Substitutions in a nanobody designed against a Bacteroidota plasmid stabilization protein

The target is a plasmid stabilization protein from Bacteroidota: MAQNTIIWTQTASKQLREVLSFWNKRTHSNRFSNKLLDKIDQRLTLVASFPLEHPQTSLPEVRVAAMNHYSLFYKVKEGRIIIIAFWDNRQDPKKLLDILK

The starting nanobody, numbered sequentially along its chain, is: QVQLQESGGGLVEAGGSLRLSCLGSGLVSLIKLYGWFRQAPGKEREFVASIFTANDNTNYADSVKGRFTISRDNAKNTVYLQMSSLKPEDTAVYYCAGALYGGGKVWGQGTQVTVSS

Predicted complex (target, then binder):
């Protein structure tokens, strides 16, 4: 009751799996991807506890929590935090607009 | 019960430095994450920096990366925000907050930081 529930869209979940798979293959190890997951869990704890204290984007109801090379894009709805994108900040921002719609 | 109290705010010239402190009291072991947040007049309160108590991992807002450092002295139950290269847009009331194991959050009363040009 005091903390918002985190929900991942199919799109955001796929993006996360692709990033983790990429690093596992490139590094021949799961150490980097495990550290990335730990950082994501930490940022999600922050978002779940303080959902309205991250920047709004130009898209309605969409906020962003940046974490170095990646960003979590989310909406807040009725005690739920919906992760709509997990994004590599070095990618073409035009592709991001298609996902956030 | 957990309480947080900020100190260290004040008036500083642009380009200057300031260190904020957040003293925790009570059952501070319940705090899984400390955060610094700020609110400028007419704006939403925004995340500045955070530190996890289990491993001291940190997170920063893009607007402060490279200029602000969050740190913790566990023996003193104190969290710091070292601010450097301060800009007029950093002017705000700065709040310390904690996210608790089991849910819930606690806020300090805030400390004013004013950066003159």
């Amino acid at each position: 009751m005091a903390q918002n529930t985190i929900i991942w869209t199919q799109t955001a979940s796929k993006q996360l799996r692709e990033v983790l798979s990429f690093w596992n293959k490139r590094t021949h190890s799961n150490r980097f991807s495990n550290k990335l997951l730990d950082k994501i869990d930490q940022r999600l704890t922050l978002v779940a506890s303080f959902p309205l204290e991250h920047p709004q984007t130009s898209l309605p109801e969409v906020r962003v929590a940046a974490m170095n090379h990646y960003s979590l894009f989310y909406k807040v709805k009725e005690g739920r935090i919906i992760i709509i994108a997990f994004w590599d900040n070095r990618q073409d921002p035009k592709k991001l607009l298609d996902i956030l719609k | 019960q957990v309480q947080l109290q900020e100190s260290g705010g004040g008036l500083v010239e642009a380009g200057g430095s300031l260190r904020l402190s957040c003293l925790g009291s009570g059952l501070v072991s319940l705090i899984k994450l400390y955060g610094w947040f700020r609110q400028a007049p007419g704006k939403e309160r925004e995340f500045v920096a955070s530190i996890f108590t289990a491993n001291d991992n940190t997170n920063y807002a893009d607007s402060v990366k490279g200029r602000f450092t969050i740190s913790r002295d566990n023996a003193k139950n104190t969290v710091y925000l070292q601010m450097s290269s301060l800009k007029p847009e950093d002017t705000a009331v700065y709040y310390c907050a904690g996210a608790l194991y089991g849910g819930g959050k606690v806020w300090g009363q805030g400390t004013q930081v004013t950066v003159s040009s």

All structures and outcomes here come from computation, not from experiment.

A99W, in the binder's CDR3, makes predicted binding weaker. A methyl group gives way to a bulky indole, but neither the starting design nor this variant docks in a reliable position, so no contact explains the loss. The starting design remains the current lead.

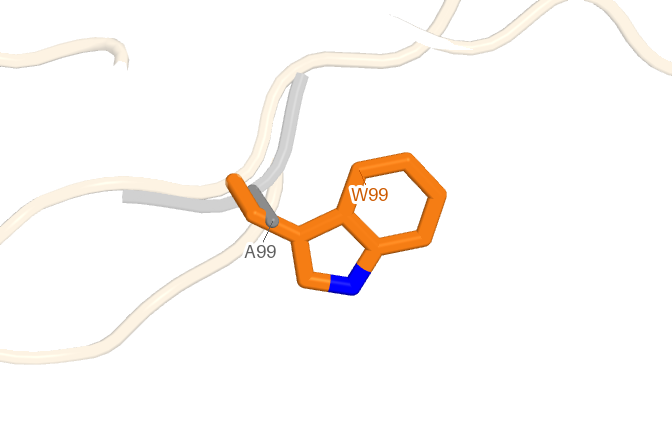
A99W, with the old binder laid onto the new pose, the old side chain gray and the new one orange; target residues, blue in close-ups, are too distant to be drawn. Here and below, any dashes link polar atoms that lie close in one sampled model; some don't hold up in repeat predictions, and the text doesn't count them.

The computed effect of L33Y, in CDR1, on binding is detrimental. Tyrosine is larger and more polar than leucine, but with the binder's placement still uncertain, neither property can be blamed. Leucine stays.

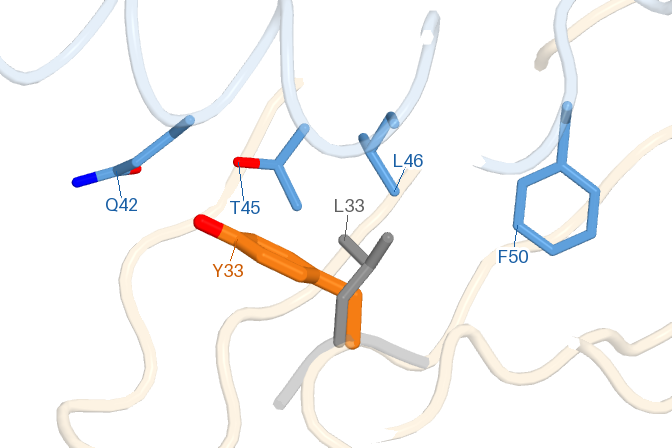
L33Y, with target residues Q42, T45, L46 and F50.

For the G103S variant, we'd expect binding on par with the current lead's. Serine adds a small hydroxyl side chain to CDR3 without settling the binder on any site, and it is not kept.

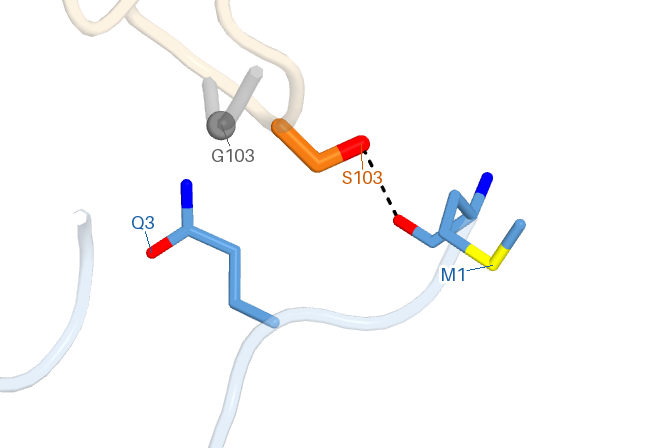
G103S, with target residues M1 and Q3.

The G103F substitution reduces predicted affinity for the target. A large ring may burden this loop in a way that serine does not, although the modelled complex is too uncertain to show how. Glycine is retained.

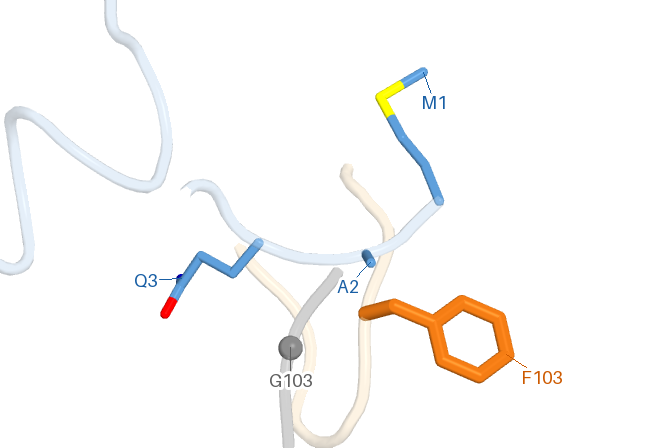
G103F, with target residues M1, A2 and Q3.

Versus the current lead, N55E is predicted to bind about equally well. Exchanging a neutral amide in CDR2 for a longer, negatively charged side chain leaves the docking unresolved, and the substitution is set aside.

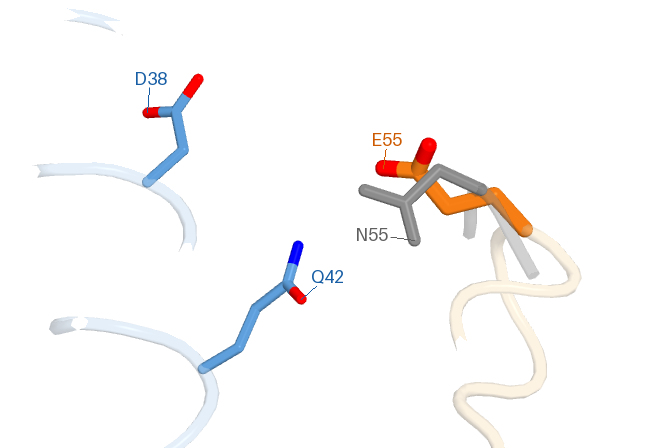
N55E, with target residues D38 and Q42.

Relative to the current lead, K105Y makes the modelled interaction weaker. CDR3 trades a flexible, positively charged side chain for an aromatic one. There are no dependable contacts to compare, and lysine stays.

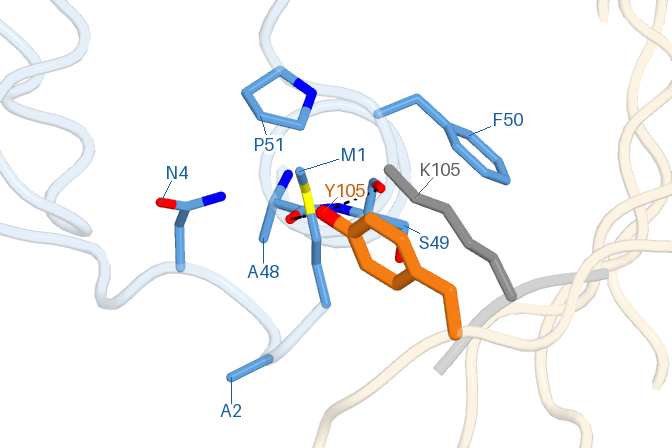
K105Y, with target residues including S49, F50 and P51.

F52I makes essentially no difference to predicted binding. This CDR2 position remains hydrophobic, with a branched chain in place of a ring, and the binder still lacks a defined site. The starting design continues as the lead.

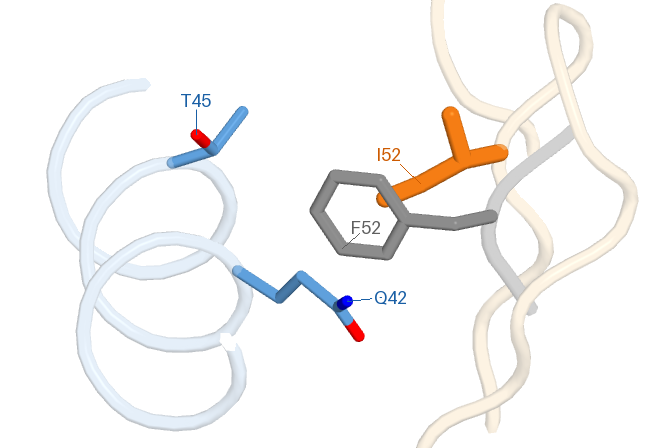
F52I, with target residues Q42 and T45.

The computed effect of N59F, in CDR2, on binding is strongly favorable. With asparagine the binder has no reliable placement; with phenylalanine it settles against a target helix, the ring resting on K39, Q42 and R43. These target residues have polar or charged tips but hydrocarbon stems, which probably offer the ring a nonpolar bed. This variant becomes the current lead.

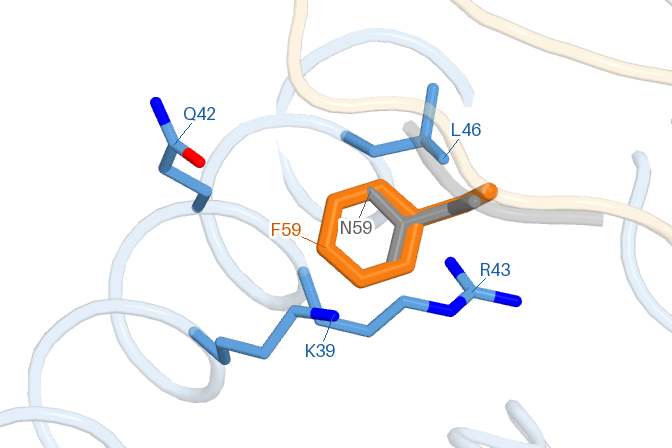
N59F, with target residues K39, Q42, R43 and L46.

For S50T+A99N+G104A, we'd expect weaker binding than the current lead's. In CDR2, T50 lies against target L46 just as serine does. In CDR3, position 99 gives up alanine's contact with target F50, and the asparagine instead touches and hydrogen-bonds to target S49. Binder position 104 has no lasting contact in either form. The new hydrogen bond may not repay the lost nonpolar contact, but the three effects cannot be separated. None of these substitutions is kept.

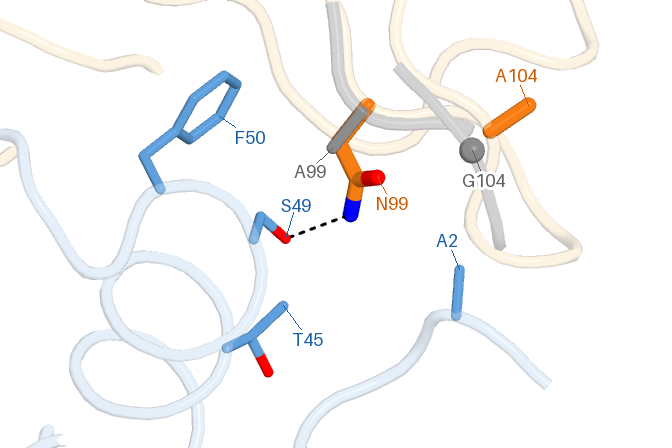
A99N and G104A, with target residues A2, T45, S49 and F50.

The N55Q+F59T+K105W substitutions greatly reduce predicted affinity. In the lead, binder N55 hydrogen-bonds to target Q42, F59 covers the target helix, and K105 hydrogen-bonds to the backbone of target S49 while leaning on target F50. With all three replaced, the binder no longer has a well-defined position. Loss of the ring at 59 is a plausible cause, though not an isolated one, and the lead stands.

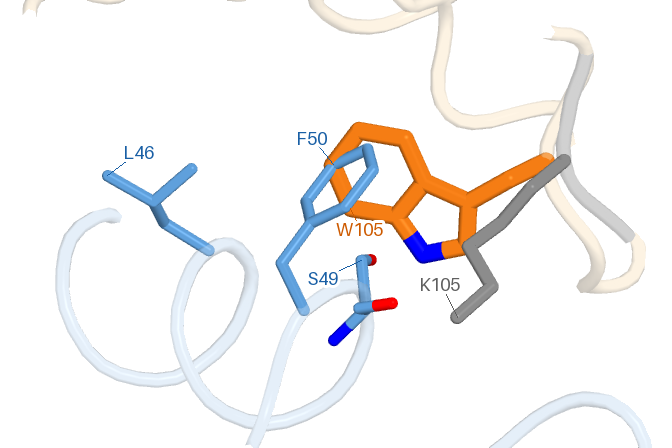
K105W, with the variant laid onto the earlier design's pose, and target residues L46, S49 and F50.

Versus the current lead, N55H+F59H+A97P is predicted to bind far worse. The lead uses N55 to bond with target Q42, F59 to cover the helix and A97 to touch target F50, whereas the variant has no trustworthy docking. Histidine may be too polar to stand in for phenylalanine, and proline may distort the base of CDR3, but neither explanation is tested alone. The variant is dropped.

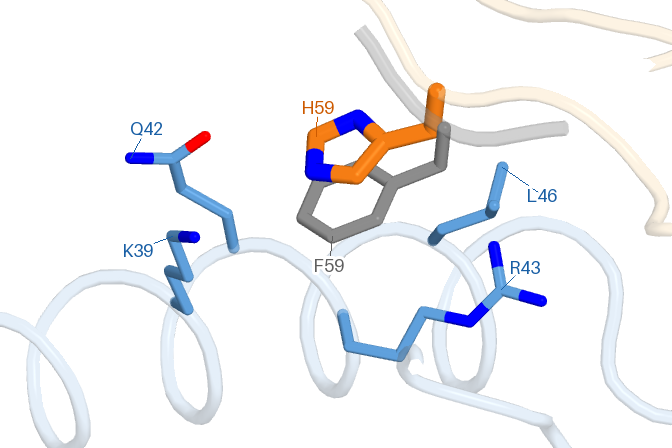
F59H, with target residues K39, Q42, R43 and L46.

Relative to the current lead, N57R makes the modelled interaction stronger. Asparagine at this CDR2 position touches and hydrogen-bonds to target Q42. Arginine preserves both contacts, runs alongside target K39 and forms a salt bridge with target D38. Binder F59 also gains contact with target L46. Arginine's long stem and broad, hydrogen-bonding tip appear to suit this polar stretch of helix. N57R is carried forward with N59F.

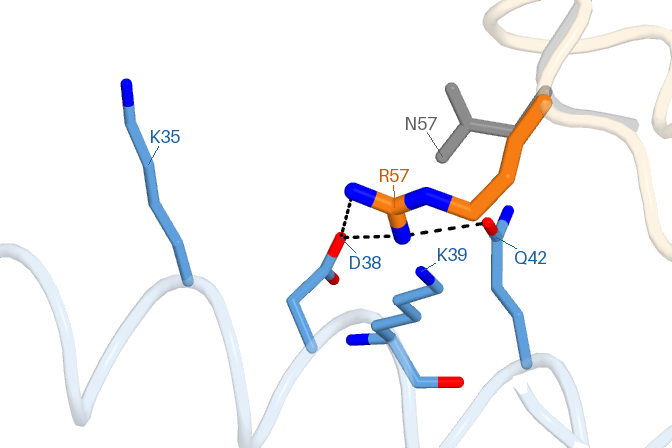
N57R, with target residues K35, D38, K39 and Q42.

F59W makes predicted binding weaker. In the current lead, the phenylalanine sits among target K39, Q42, R43, L46 and M67. Tryptophan keeps these neighbors except Q42. The site thus accepts another aromatic ring, but the larger indole seems to fit it less closely. Phenylalanine stays.

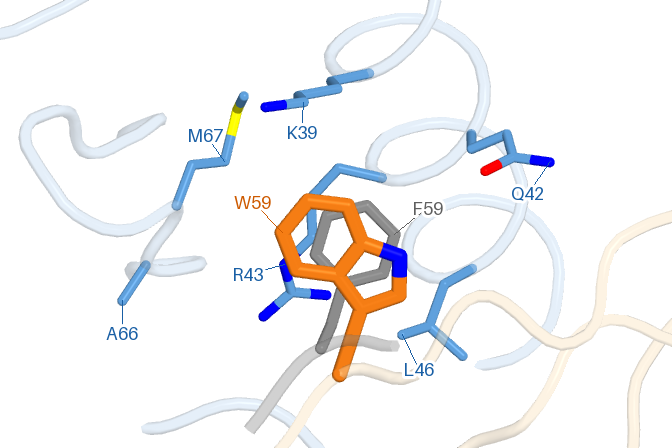
F59W, with target residues K39, Q42, R43, L46, A66 and M67.

The computed effect of R57K on binding is strongly detrimental. Lysine still lies against target K39 and Q42, but loses the salt bridge to D38 and the hydrogen bond to Q42, and places its positive charge near that of target K39. Elsewhere, binder N55 loses its bond to target Q42 and binder F59 parts from target L46, while framework W107 gains contact with target E53. Positive charge alone is evidently insufficient; the reach and bonding geometry of the guanidinium group probably matter. Arginine is retained.

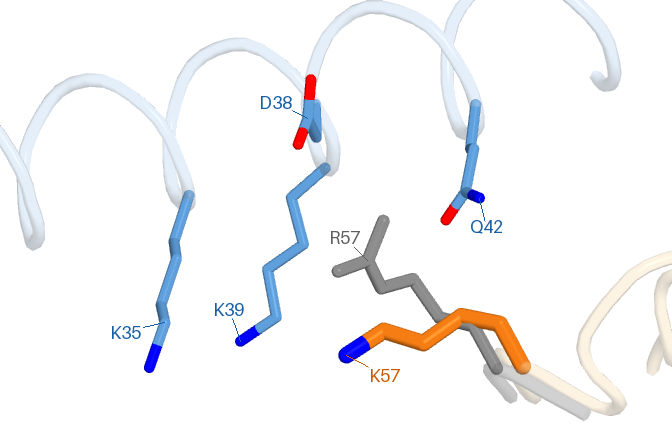
R57K, with target residues K35, D38, K39 and Q42.

For the F59N variant, we'd expect far weaker binding than the current lead's. Restoring the original asparagine removes the ring from among target K39, Q42, R43, L46 and M67, and the binder's placement becomes uncertain again even with R57 present. This single reversion supports the view that F59 anchors the modelled complex. The lead is unchanged.

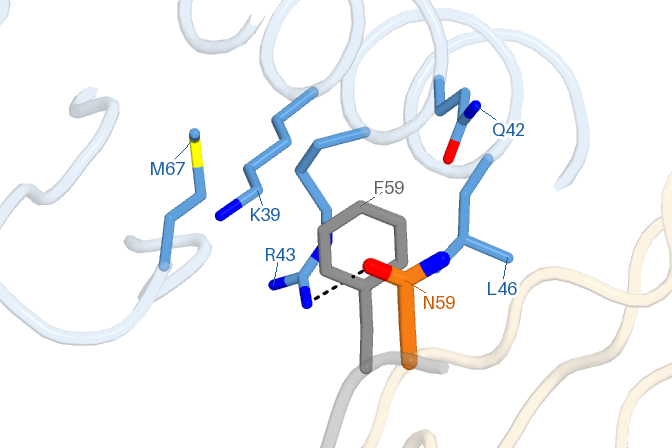
F59N, with target residues K39, Q42, R43, L46 and M67.

The A54S+A99L+G102S substitutions greatly enhance predicted affinity. In CDR2, S54 grazes target Q42, where alanine makes no lasting contact. In CDR3, position 99 moves from touching target F50 to resting its leucine against target S49, and position 102 has no consistent partner before or after. Binder F52 gains contact with target L46, while binder K32 loses contact with target T45. Leucine may fill space at the interface and help CDR2 settle, but asparagine at 99 also reaches target S49 in a less successful variant, so that contact alone does not explain the gain. No one substitution can take the credit, and all three enter the current lead.

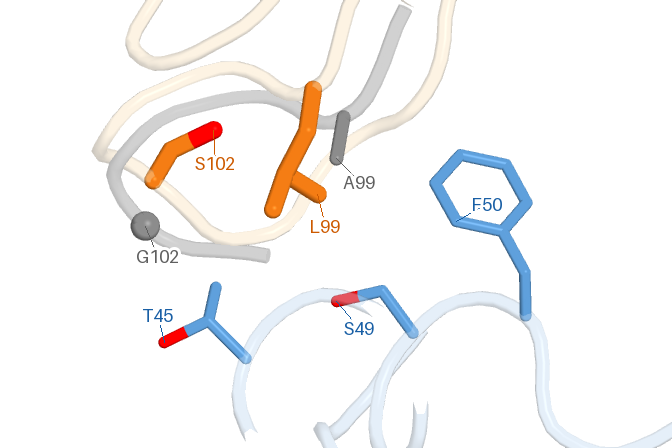
A99L and G102S, with target residues T45, S49 and F50.

Versus the current lead, F52S+R57E+F59T is predicted to bind far worse. In the lead, binder F52 covers target Q42, T45 and L46, binder R57 engages target K39 and Q42, and F59 occupies its site on the same helix. The variant has no dependable binding position. It replaces both rings with small polar groups and may bring a negative charge near target D38; any of these could contribute. It is not kept.

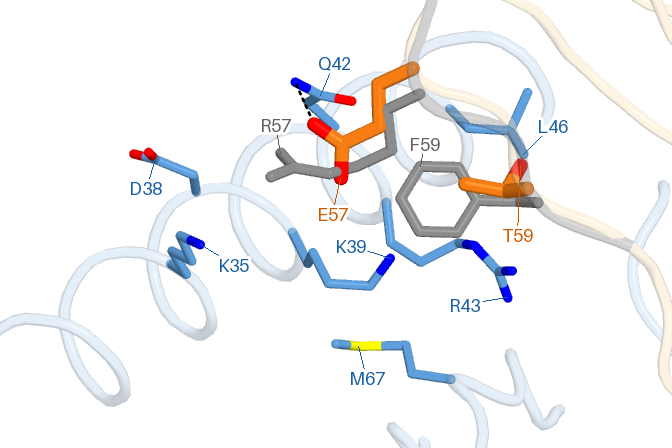
F59T and R57E, with target residues including D38, K39, Q42, R43 and L46.

Relative to the current lead, G103F makes the modelled interaction much weaker. Glycine at this CDR3 position only brushes target M1, whereas phenylalanine lies against target Q3. That exchange does not explain so large a loss. Since the same substitution also sets back the starting design, where serine is neutral, the loop may tolerate only a small residue here. Glycine stays.

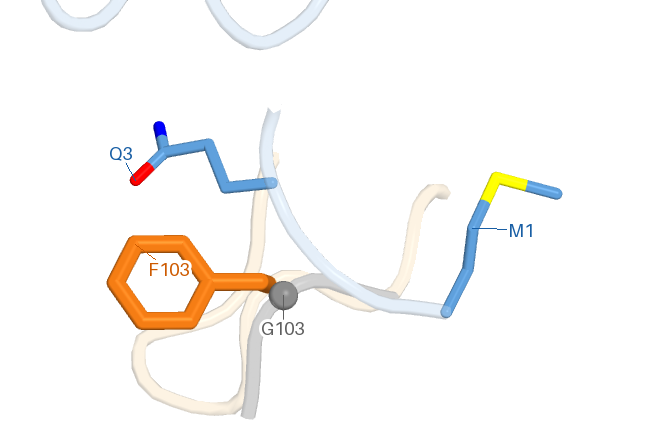
G103F, with target residues M1 and Q3.

The best design overall is A54S+N57R+N59F+A99L+G102S. It has a confidently modelled interface and is predicted to bind far better than the starting nanobody.

Its sequence is: QVQLQESGGGLVEAGGSLRLSCLGSGLVSLIKLYGWFRQAPGKEREFVASIFTSNDRTFYADSVKGRFTISRDNAKNTVYLQMSSLKPEDTAVYYCAGLLYSGGKVWGQGTQVTVSS

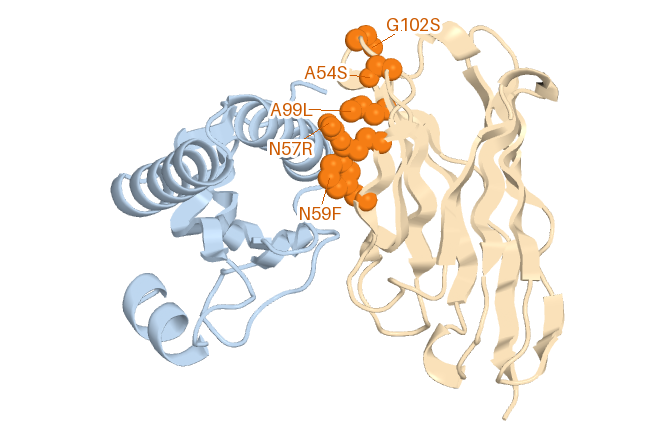
The whole final complex, with the target pale blue, the binder pale orange and the side chains that differ from the start as orange spheres.

The predictions favor a binder whose CDR2 covers the target helix from K39 to L46. The clearest preference is for phenylalanine at binder position 59, set among the stems of target K39, Q42 and R43 and the hydrophobic L46 and M67. Next comes arginine at binder position 57, lying along target K39 and hydrogen-bonding to Q42. Its salt bridge to target D38 appears when it is introduced but is not among the final contacts. Binder N55 also bonds to target Q42, while binder L33, S50 and F52 gather around target L46.

The favored model also covers target S49 and F50 with binder A97, L99, K105 and W107, although leucine at 99 is supported only in company with S54 and S102. The framework extends the interface through contacts that no variant tests: binder F37 and F47 lie against target E53 and its neighbors, binder R45 forms a salt bridge with target E53, and binder E44 pairs with target R63 and Q56.

The predictions disfavor asparagine or the oversized tryptophan at binder position 59, lysine in place of arginine at 57, and a bulky ring at 103. On weaker evidence, from designs with uncertain docking, they also disfavor tyrosine at 33 or 105 and tryptophan at 99. At the key positions, the shape of a side chain appears to matter as well as its chemical class.